A glutamate, charged and eager for hydrogen bonds, sits among phenylalanine, leucine and isoleucine side chains on a largely helical surface of the FAD assembly factor SdhE from Robiginitomaculum sp. That surface is our target site, and the binder is a nanobody of 126 residues.

Target sequence: MPEIEKAKRIKKLMHRSGYRGFKEVDLILGGFAKAHAAELSETEFSQFETLLEEKDHDIFDWITGAQPTPSEFDTPLFSKLCSFTPDILK

Starting nanobody: DVQLVESGGGLVQAGGSLRLSCAASGFTGSDVLMYWGRQAPGKGREWVSGINYDRSYTAYASSVKGRFTISRDNAKNTLYLQMNNLKPEDTALYYCVKVDRVRVPSTGVPRLRAYWGQGTQVTVSS

In silico complex, binder last:
Amino acid sequence: MPEIEKAKRIKKLMHRSGYRGFKEVDLILGGFAKAHAAELSETEFSQFETLLEEKDHDIFDWITGAQPTPSEFDTPLFSKLCSFTPDILK
Amino acid sequence: DVQLVESGGGLVQAGGSLRLSCAASGFTGSDVLMYWGRQAPGKGREWVSGINYDRSYTAYASSVKGRFTISRDNAKNTLYLQMNNLKPEDTALYYCVKVDRVRVPSTGVPRLRAYWGQGTQVTVSS
């Protein structure tokens, strides 16, 4: 992926991750994107983009184990996300 | 095991006030966050307000900002929501959520776990 196109894609991901309206999800997803987006493989990046299409409460339920994660989203990316704790929640 | 018991709901006229309480008991890890959610009949869940353990972080949904105040008493392990100037659109089942940081037993990796109460009904008449 060309560096300019990757930089634009990362900016979009960070915006989609951090401005969703459920504050705890914003902190987790936005914080994860800020910390890790530049190092994600293309597969992981695409998995994250696909996850962001889902509803905030569903994502939170999966992260916290309140509901089983659908197999579609049960990926190495999601495992990294689940072990991430944003600084304000530490 | 973590148990959450909400109280303080009821029927109130528009413009009135209620104070909700959520008594938490049990321990599974470090308490990092508590929040209030609500769900009106036939609608999805709506996040209302959250507060972290040391109270350095508070946040409110735009629909309640300026009218609701979240607080907690860590000595009593109790979460509160002071609701003022209530409106009919505030009618919902209000539930509290406690988010702990725990370690996955098989790996020792830290992870968030959420626990829910059953909720307390708030009904605001016009």
């Amino acid at each position: 992926m060309p560096e300019i196109e990757k930089a634009k894609r990362i900016k979009k991901l960070m915006h989609r991750s951090g401005y969703r309206g459920f504050k705890e999800v914003d902190l987790i997803l936005g914080g994860f994107a800020k910390a890790h987006a530049a190092e994600l493989s293309e597969t992981e990046f695409s998995q994250f983009e696909t996850l962001l299409e889902e509803k905030d409460h569903d994502i939170f339920d999966w992260i916290t184990g309140a509901q089983p994660t659908p197999s579609e989203f049960d990926t190495p990316l999601f495992s990294k996300l689940c072990s991430f704790t944003p600084d304000i929640l530490k | 095991d973590v148990q959450l018991v909400e109280s303080g709901g009821g029927l109130v006229q528009a413009g009135g006030s209620l104070r909700l309480s959520c008594a938490a008991s049990g321990f599974t890890g470090s308490d990092v966050l508590m929040y209030w959610g609500r769900q009106a009949p036939g609608k999805g869940r709506e996040w209302v307000s959250g507060i972290n353990y040391d109270r350095s972080y508070t946040a409110y949904a735009s629909s309640v900002k300026g009218r609701f105040t979240i607080s907690r008493d860590n000595a009593k392990n109790t979460l509160y929501l002071q609701m003022n100037n209530l409106k009919p659109e505030d009618t919902a089942l209000y539930y509290c959520v406690k988010v702990d940081r725990v370690r996955v037993p098989s790996t020792g990796v830290p992870r968030l776990r959420a626990y829910w109460g059953q909720g307390t009904q708030v009904t605001v008449s016009s």

Every structure and outcome here is computed, and none has been checked by experiment. Residues are numbered sequentially along each chain, with no antibody numbering scheme. Each trial edits the incumbent, the best design so far, and is judged against it.

The glutamate is target E24. The nanobody meets it with L33 in CDR1, the first of its three binding loops, and with W47 in the framework. Nearby, binder Y35 rests on target F22 and F60, while CDR3 runs along target I28, I63, T64, C82 and S83.

Trial 1 combines G50A in CDR2 with L112I and A114P in CDR3, and is predicted to destabilize the complex severely. In the incumbent, G50 grazes target E24, L112 lies against target I28, and A114 against target T64. The variant has no reliable binding pose. Added bulk, altered branching or proline's rigid backbone could each be responsible.

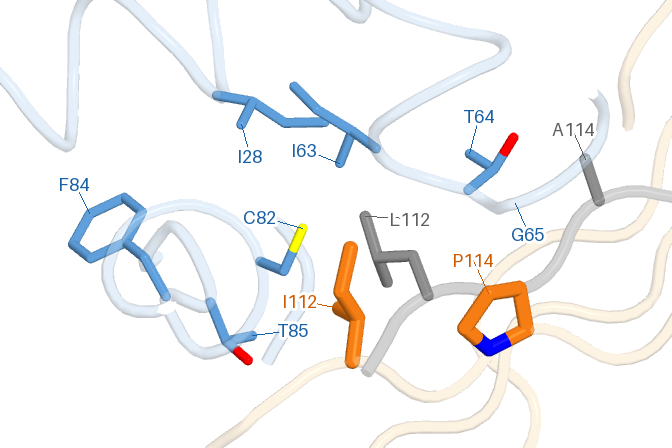
L112I and A114P near target I28, I63 and T64, with old side chains gray, new ones orange and target residues blue. Only one of the repeated predictions is pictured each time, with dashes for its possible hydrogen bonds; the discussion ignores those that don't recur across predictions.

Trial 2 makes Y35Q in CDR1, Y57L in CDR2 and V109T in CDR3. A large destabilization is predicted. The edits remove the ring resting on target F22 and F60, remove another covering target L27 and I88, and add a hydroxyl beside target S83. No dependable pose emerges, so lost hydrophobic coverage is only a plausible explanation.

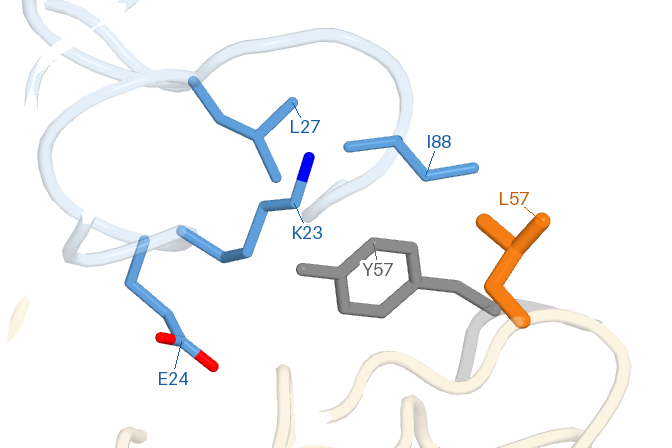
Y57L laid onto the incumbent's pose, beside target K23, E24, L27 and I88.

In trial 3, Y35I joins the CDR3 edits R111Y and L112S, and the set is predicted to destabilize the complex greatly. Binder R111 ordinarily hydrogen-bonds to the backbone of target I63 and leans on target C82. Tyrosine lacks arginine's flexible reach, and serine offers little to oily target I28. The pose is again uncertain, and the edits cannot be separated.

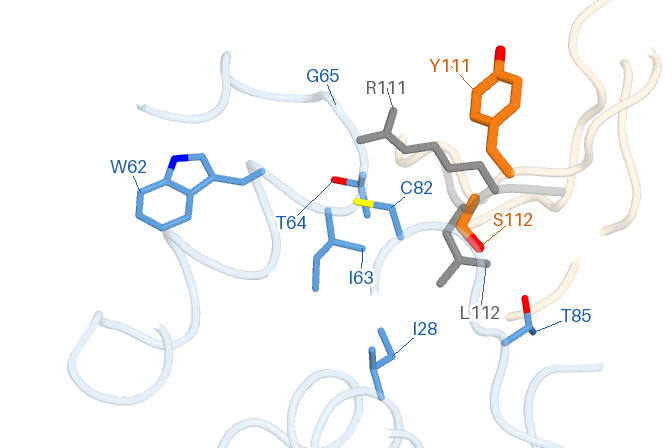
L112S and R111Y laid onto the incumbent's pose, near target I28, I63 and C82.

Trial 4 tests R113Q in CDR3, which is predicted to stabilize the complex. Arginine only brushes target T64, whereas glutamine hydrogen-bonds to its backbone, perhaps because the shorter amide fits the distance here. Binder Y57 also reaches target L89, although binder A59 leaves target K23 and binder V109 leaves target S83. R113Q is carried forward.

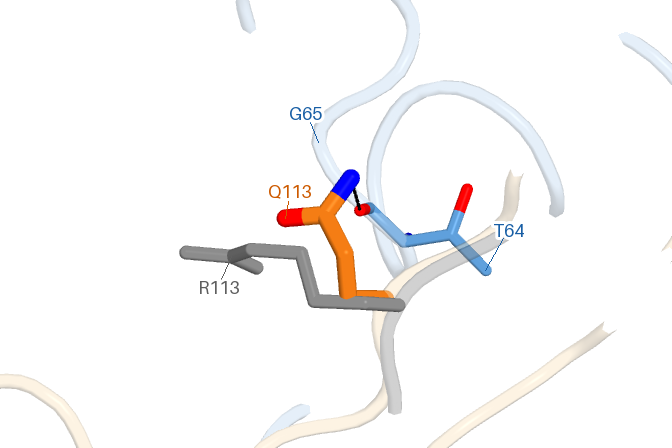
R113Q beside target T64 and G65.

Trial 5 tests R101L, also in CDR3. The edit is predicted to destabilize the complex sharply. Both side chains merely skim target T85, and binder A59 even regains target K23. The contacts do not explain this result.

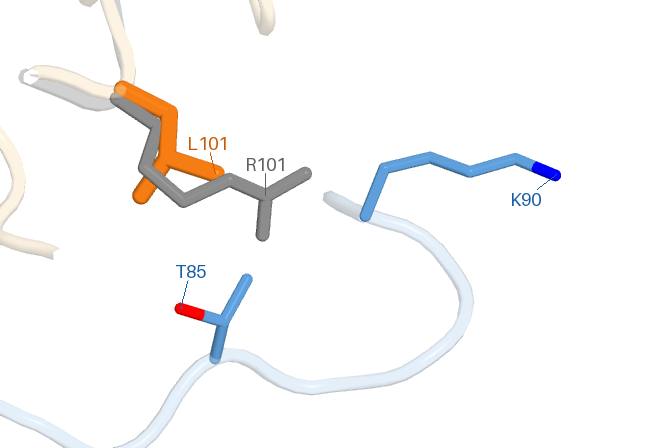
R101L near target T85 and K90.

Trial 6 pairs Y35L with L112I, and the complex is predicted to be less stable. Binder L35 keeps target F22 but misses F60, while binder I112 trades target I28 for T64. Binder R111 slips off target C82, and the new hydrogen bond from binder Q113 disappears. Even edits that stay hydrophobic can change which surface gets covered.

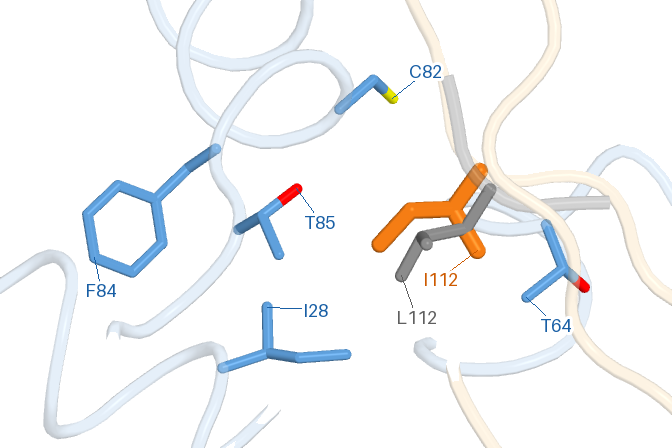
L112I among target I28, T64, C82, F84 and T85.

For trial 7, Y57H and R101S, the prediction is strong destabilization. Binder Y57 spans target L27, I88 and L89, a hydrophobic patch that the smaller, more polar histidine would probably cover less well. Binder R101 has almost no contact to lose, yet it proved sensitive in trial 5. With no trustworthy pose, either edit could be the cause.

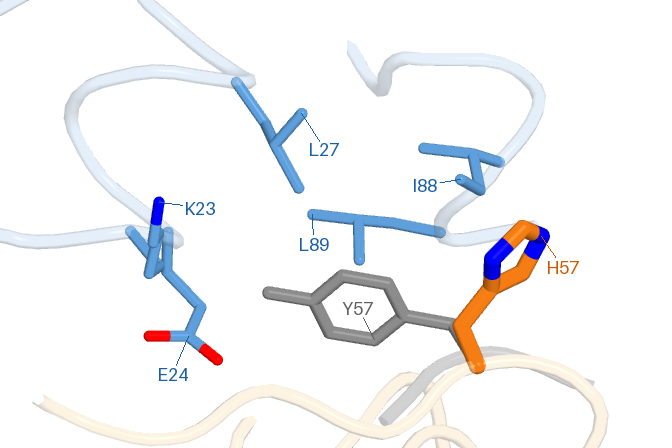
Y57H laid onto the incumbent's pose, near target L27, I88 and L89.

Trial 8 brings together Y35I and R111Y, which are predicted to destabilize the complex heavily. As in trial 3, the ring over target F22 and F60 goes, along with the arginine that bonds to the backbone of target I63, and the pose is unresolved. This pair thus does harm even with binder L112 intact.

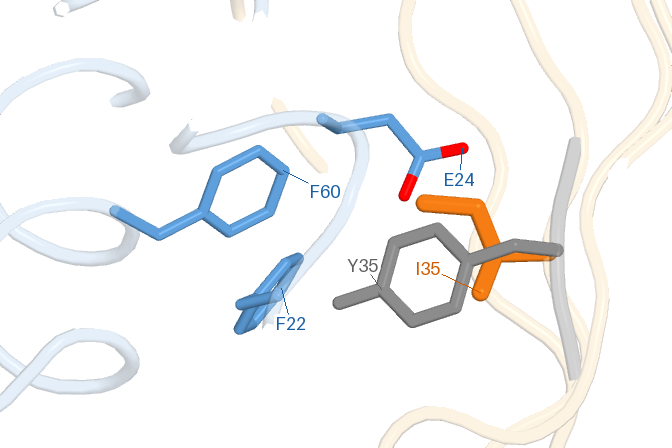
Y35I laid onto the incumbent's pose, beside target F22, E24 and F60.

Trial 9 makes R55G in CDR2 with V102I and Q113R in CDR3. Together they are predicted to destabilize the complex markedly. Binder positions 55 and 102 have no consistent partner before or after, and R113 gives up the bond to the backbone of target T64. The nanobody shifts: its L33 leaves target L89, its R45 loses a backbone hydrogen bond to target H57, and its W47 moves from target K23 toward H57. Residues outside the interface may help shape the loops, though no edit is isolated here.

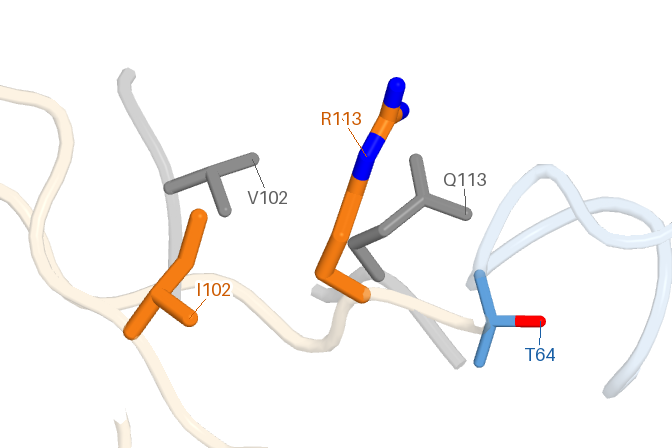
Q113R and V102I, with target T64.

Trial 10 combines L33F, Y35I and L112Y, and is predicted to stabilize the complex greatly. Binder F33 retains target E24 and L89 and adds F60, just as binder I35 gives up F60 to lie against target F22 and E24. The larger residue at 33 may make up for the smaller one at 35, which could explain why Y35I is tolerated now.

In CDR3, Y112 keeps target I28, extends over I63 and T64, and hydrogen-bonds to the backbone of target F84. Tyrosine suits a spot where oily surface borders exposed backbone. Binder Y57 also gains target K23 and E24, while binder R111 loses target C82 and binder Q113 loses its hydrogen bond. The three edits share the credit and are all carried forward.

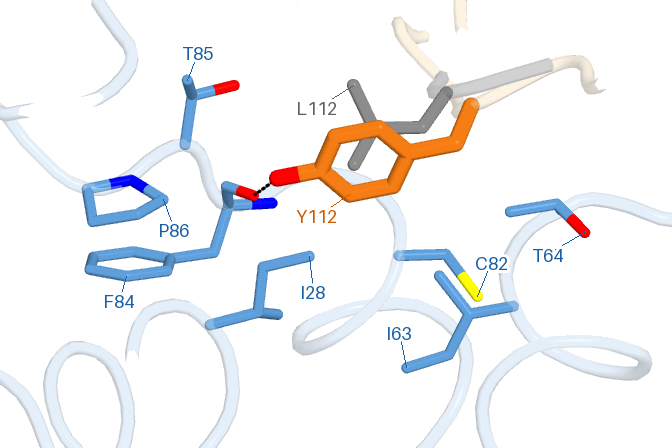
L112Y among target I28, I63, T64 and F84.

Trial 11 makes P110I and Q113H in CDR3, with essentially no predicted change in stability. Where binder P110 rests on target S83, I110 forms a backbone hydrogen bond to it, and position 113 stays marginal to target T64. Binder R111 gains bonds to the backbone of target W62 and I63, but binder R101 loses its bond to the backbone of target C82 and its packing against S83. The changes seem to cancel, and the incumbent stays.

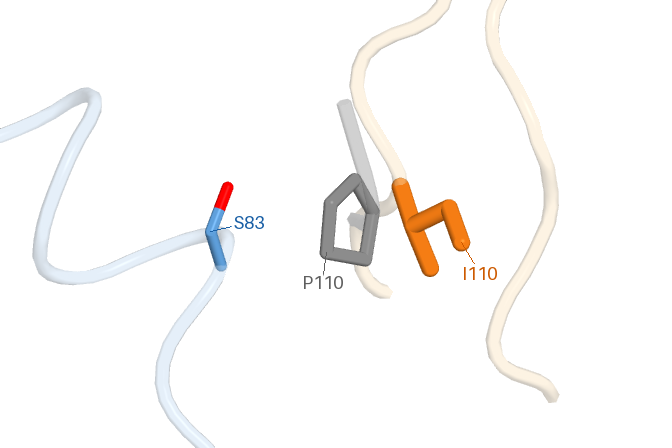
P110I beside target S83.

Trial 12 pairs R101L with Q113R, and the pair is predicted to stabilize the complex. Binder L101 surrenders the arginine's hydrogen bonds to target C82, S83 and T85, and position 113 still only skims target T64. The gains lie elsewhere: binder N52 meets target L89, and binder R111 bonds to the backbone of target W62 and I63. Binder V32, I35 and Y57 give up target L89, E24 and K23, respectively.

These local contacts hardly explain the gain. Both edits appeared in unfavorable trials earlier, so their effects presumably depend on the surrounding sequence. Both are carried forward, restoring the original arginine at 113.

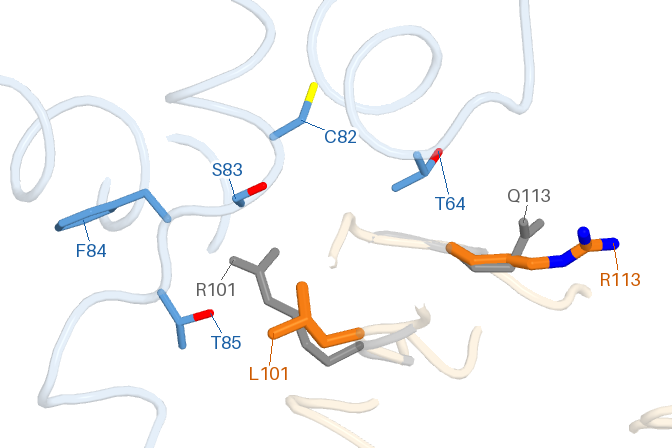
R101L and Q113R near target T64, C82, S83 and T85.

In trial 13, F33I and A114Y are predicted to destabilize the complex drastically. Binder F33 and A114 both touch target F60, the former also reaching target E24 and L89 and the latter T64. Isoleucine may leave a gap, or tyrosine may crowd a space suited to a methyl group. No reliable pose is available to decide.

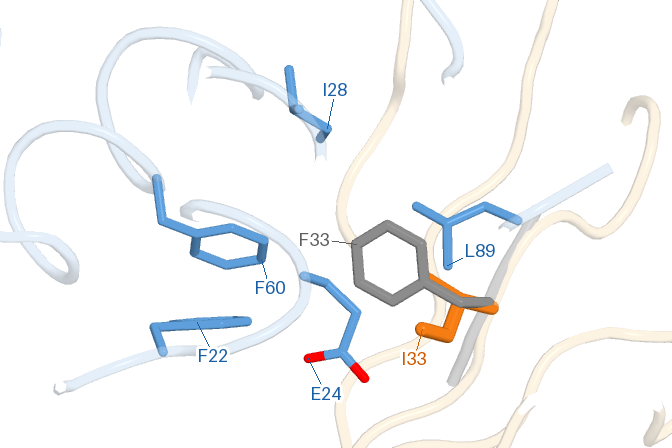
F33I laid onto the incumbent's pose, near target E24, F60 and L89.

Trial 14 makes Y112R and A114V. Here a steep loss of stability is predicted. Binder Y112 by now lies against target I28, I63, T64, C82 and F84, with hydrogen bonds to C82, F84 and T85. Arginine would bring charge into this partly oily niche, while valine adds bulk beside target F60. Either might account for the lack of a settled pose.

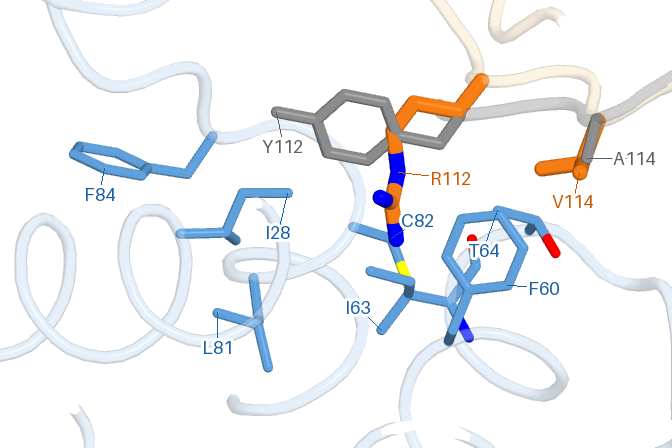
Y112R and A114V laid onto the incumbent's pose, near target I28, F60, I63 and F84.

With F33N and Y57R, trial 15 is predicted to destabilize the complex profoundly. Both binder rings touch target E24 and L89, and Y57 also hydrogen-bonds to E24 and covers target L27 and I88. Arginine might look attractive beside a glutamate, but the variant finds no convincing pose. Polar replacements probably serve the surrounding hydrophobic surface poorly.

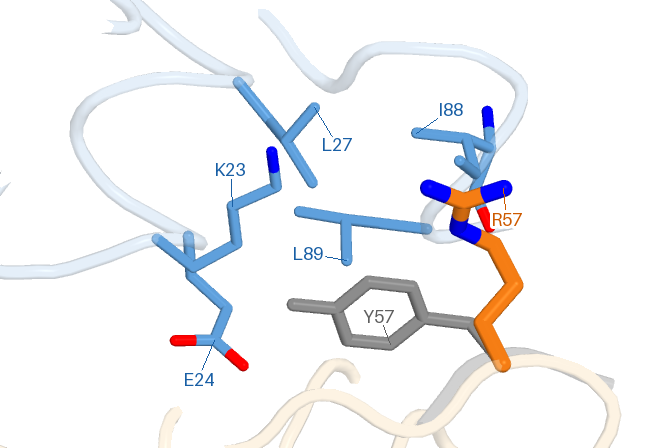
Y57R laid onto the incumbent's pose, near target E24, L27, I88 and L89.

Trial 16 tests G50N alone, and it is predicted to destabilize the complex strongly. Where glycine barely reaches target E24, asparagine presses against it and forms a hydrogen bond. However, binder W47 loses its packing on E24, binder N52 leaves target L89, and binder I35 moves from target F22 to E24 and F60. There seems to be little room for a side chain here, which also fits trial 1. A new hydrogen bond need not repay the disturbance it causes.

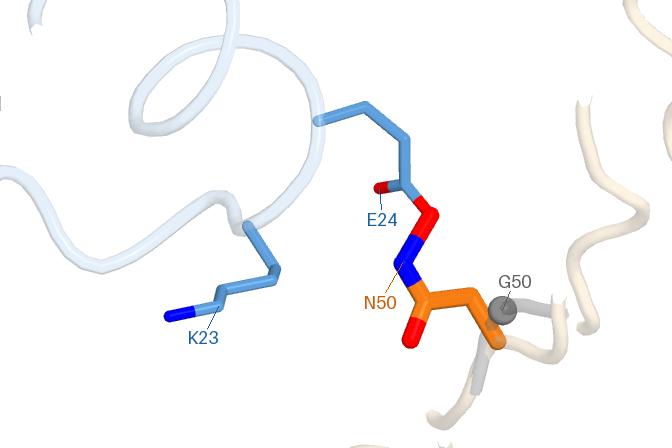
G50N beside target K23 and E24.

Trial 17 combines I35L with Y57F and A59S in CDR2, and is predicted to destabilize the complex. Binder L35 adds target E24 and F60 to F22. Binder F57 gains target K23 but loses L89 and, lacking a hydroxyl, the bond to E24. Binder S59 stays on K23 and supplies its own bond to E24. Meanwhile, framework R45 and W47 lose packing against target H57 and E24, respectively. The rearranged contacts apparently fall short of the originals, though no single edit can be blamed.

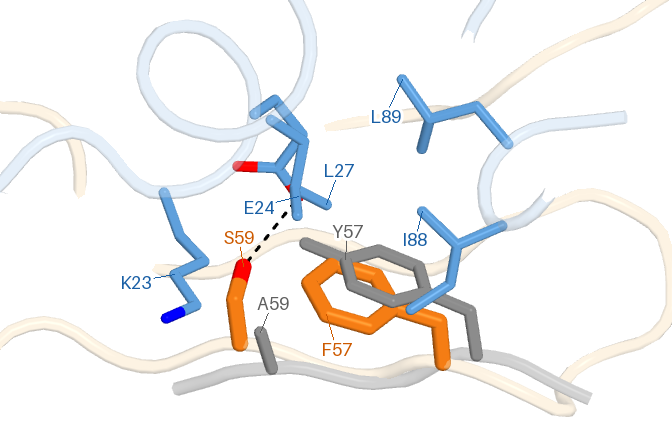
Y57F and A59S near target K23, E24, L27, I88 and L89.

The overall best design is the one from trial 12. It differs from the start by L33F, Y35I, R101L and L112Y, and is predicted to form a far more stable complex, with a confidently modelled interface.

Final nanobody: DVQLVESGGGLVQAGGSLRLSCAASGFTGSDVFMIWGRQAPGKGREWVSGINYDRSYTAYASSVKGRFTISRDNAKNTLYLQMNNLKPEDTALYYCVKVDLVRVPSTGVPRYRAYWGQGTQVTVSS

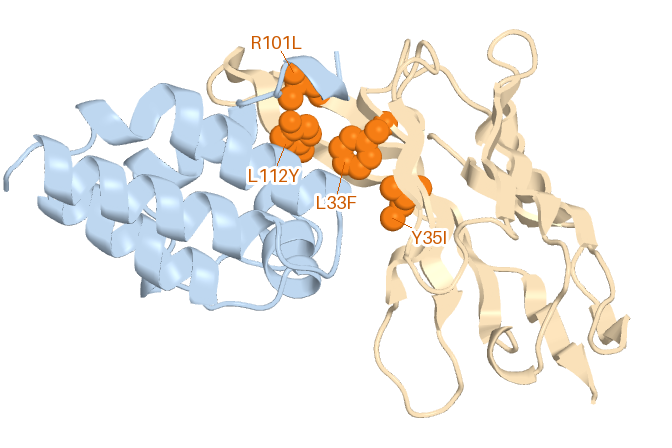
The whole final complex, with the target pale blue, the binder pale orange and the side chains that differ from the start as orange spheres.

For this target, the predictions favor aromatic coverage with well-placed hydrogen bonds. At binder 33, they favor phenylalanine spanning target E24, F60 and L89, paired with isoleucine at 35 against target F22. At binder 112, they favor tyrosine, filling the niche by target I28 and I63 and bonding around F84. Binder W47 and Y57 give target E24 both packing and hydrogen bonds, with Y57 also covering target L27, I88 and L89. The modelled interface further relies on arginines: binder R45 forms a salt bridge with target D61, and binder R111 reaches the backbone of target W62 and I63.

The predictions favor keeping glycine at binder 50 and, less certainly, alanine at 114. They argue against smaller or more polar replacements for the rings at 33, 57 and 112, although that evidence comes from combined edits. Binder positions 101 and 113 show no fixed preference, and are best reassessed whenever the rest of the interface changes.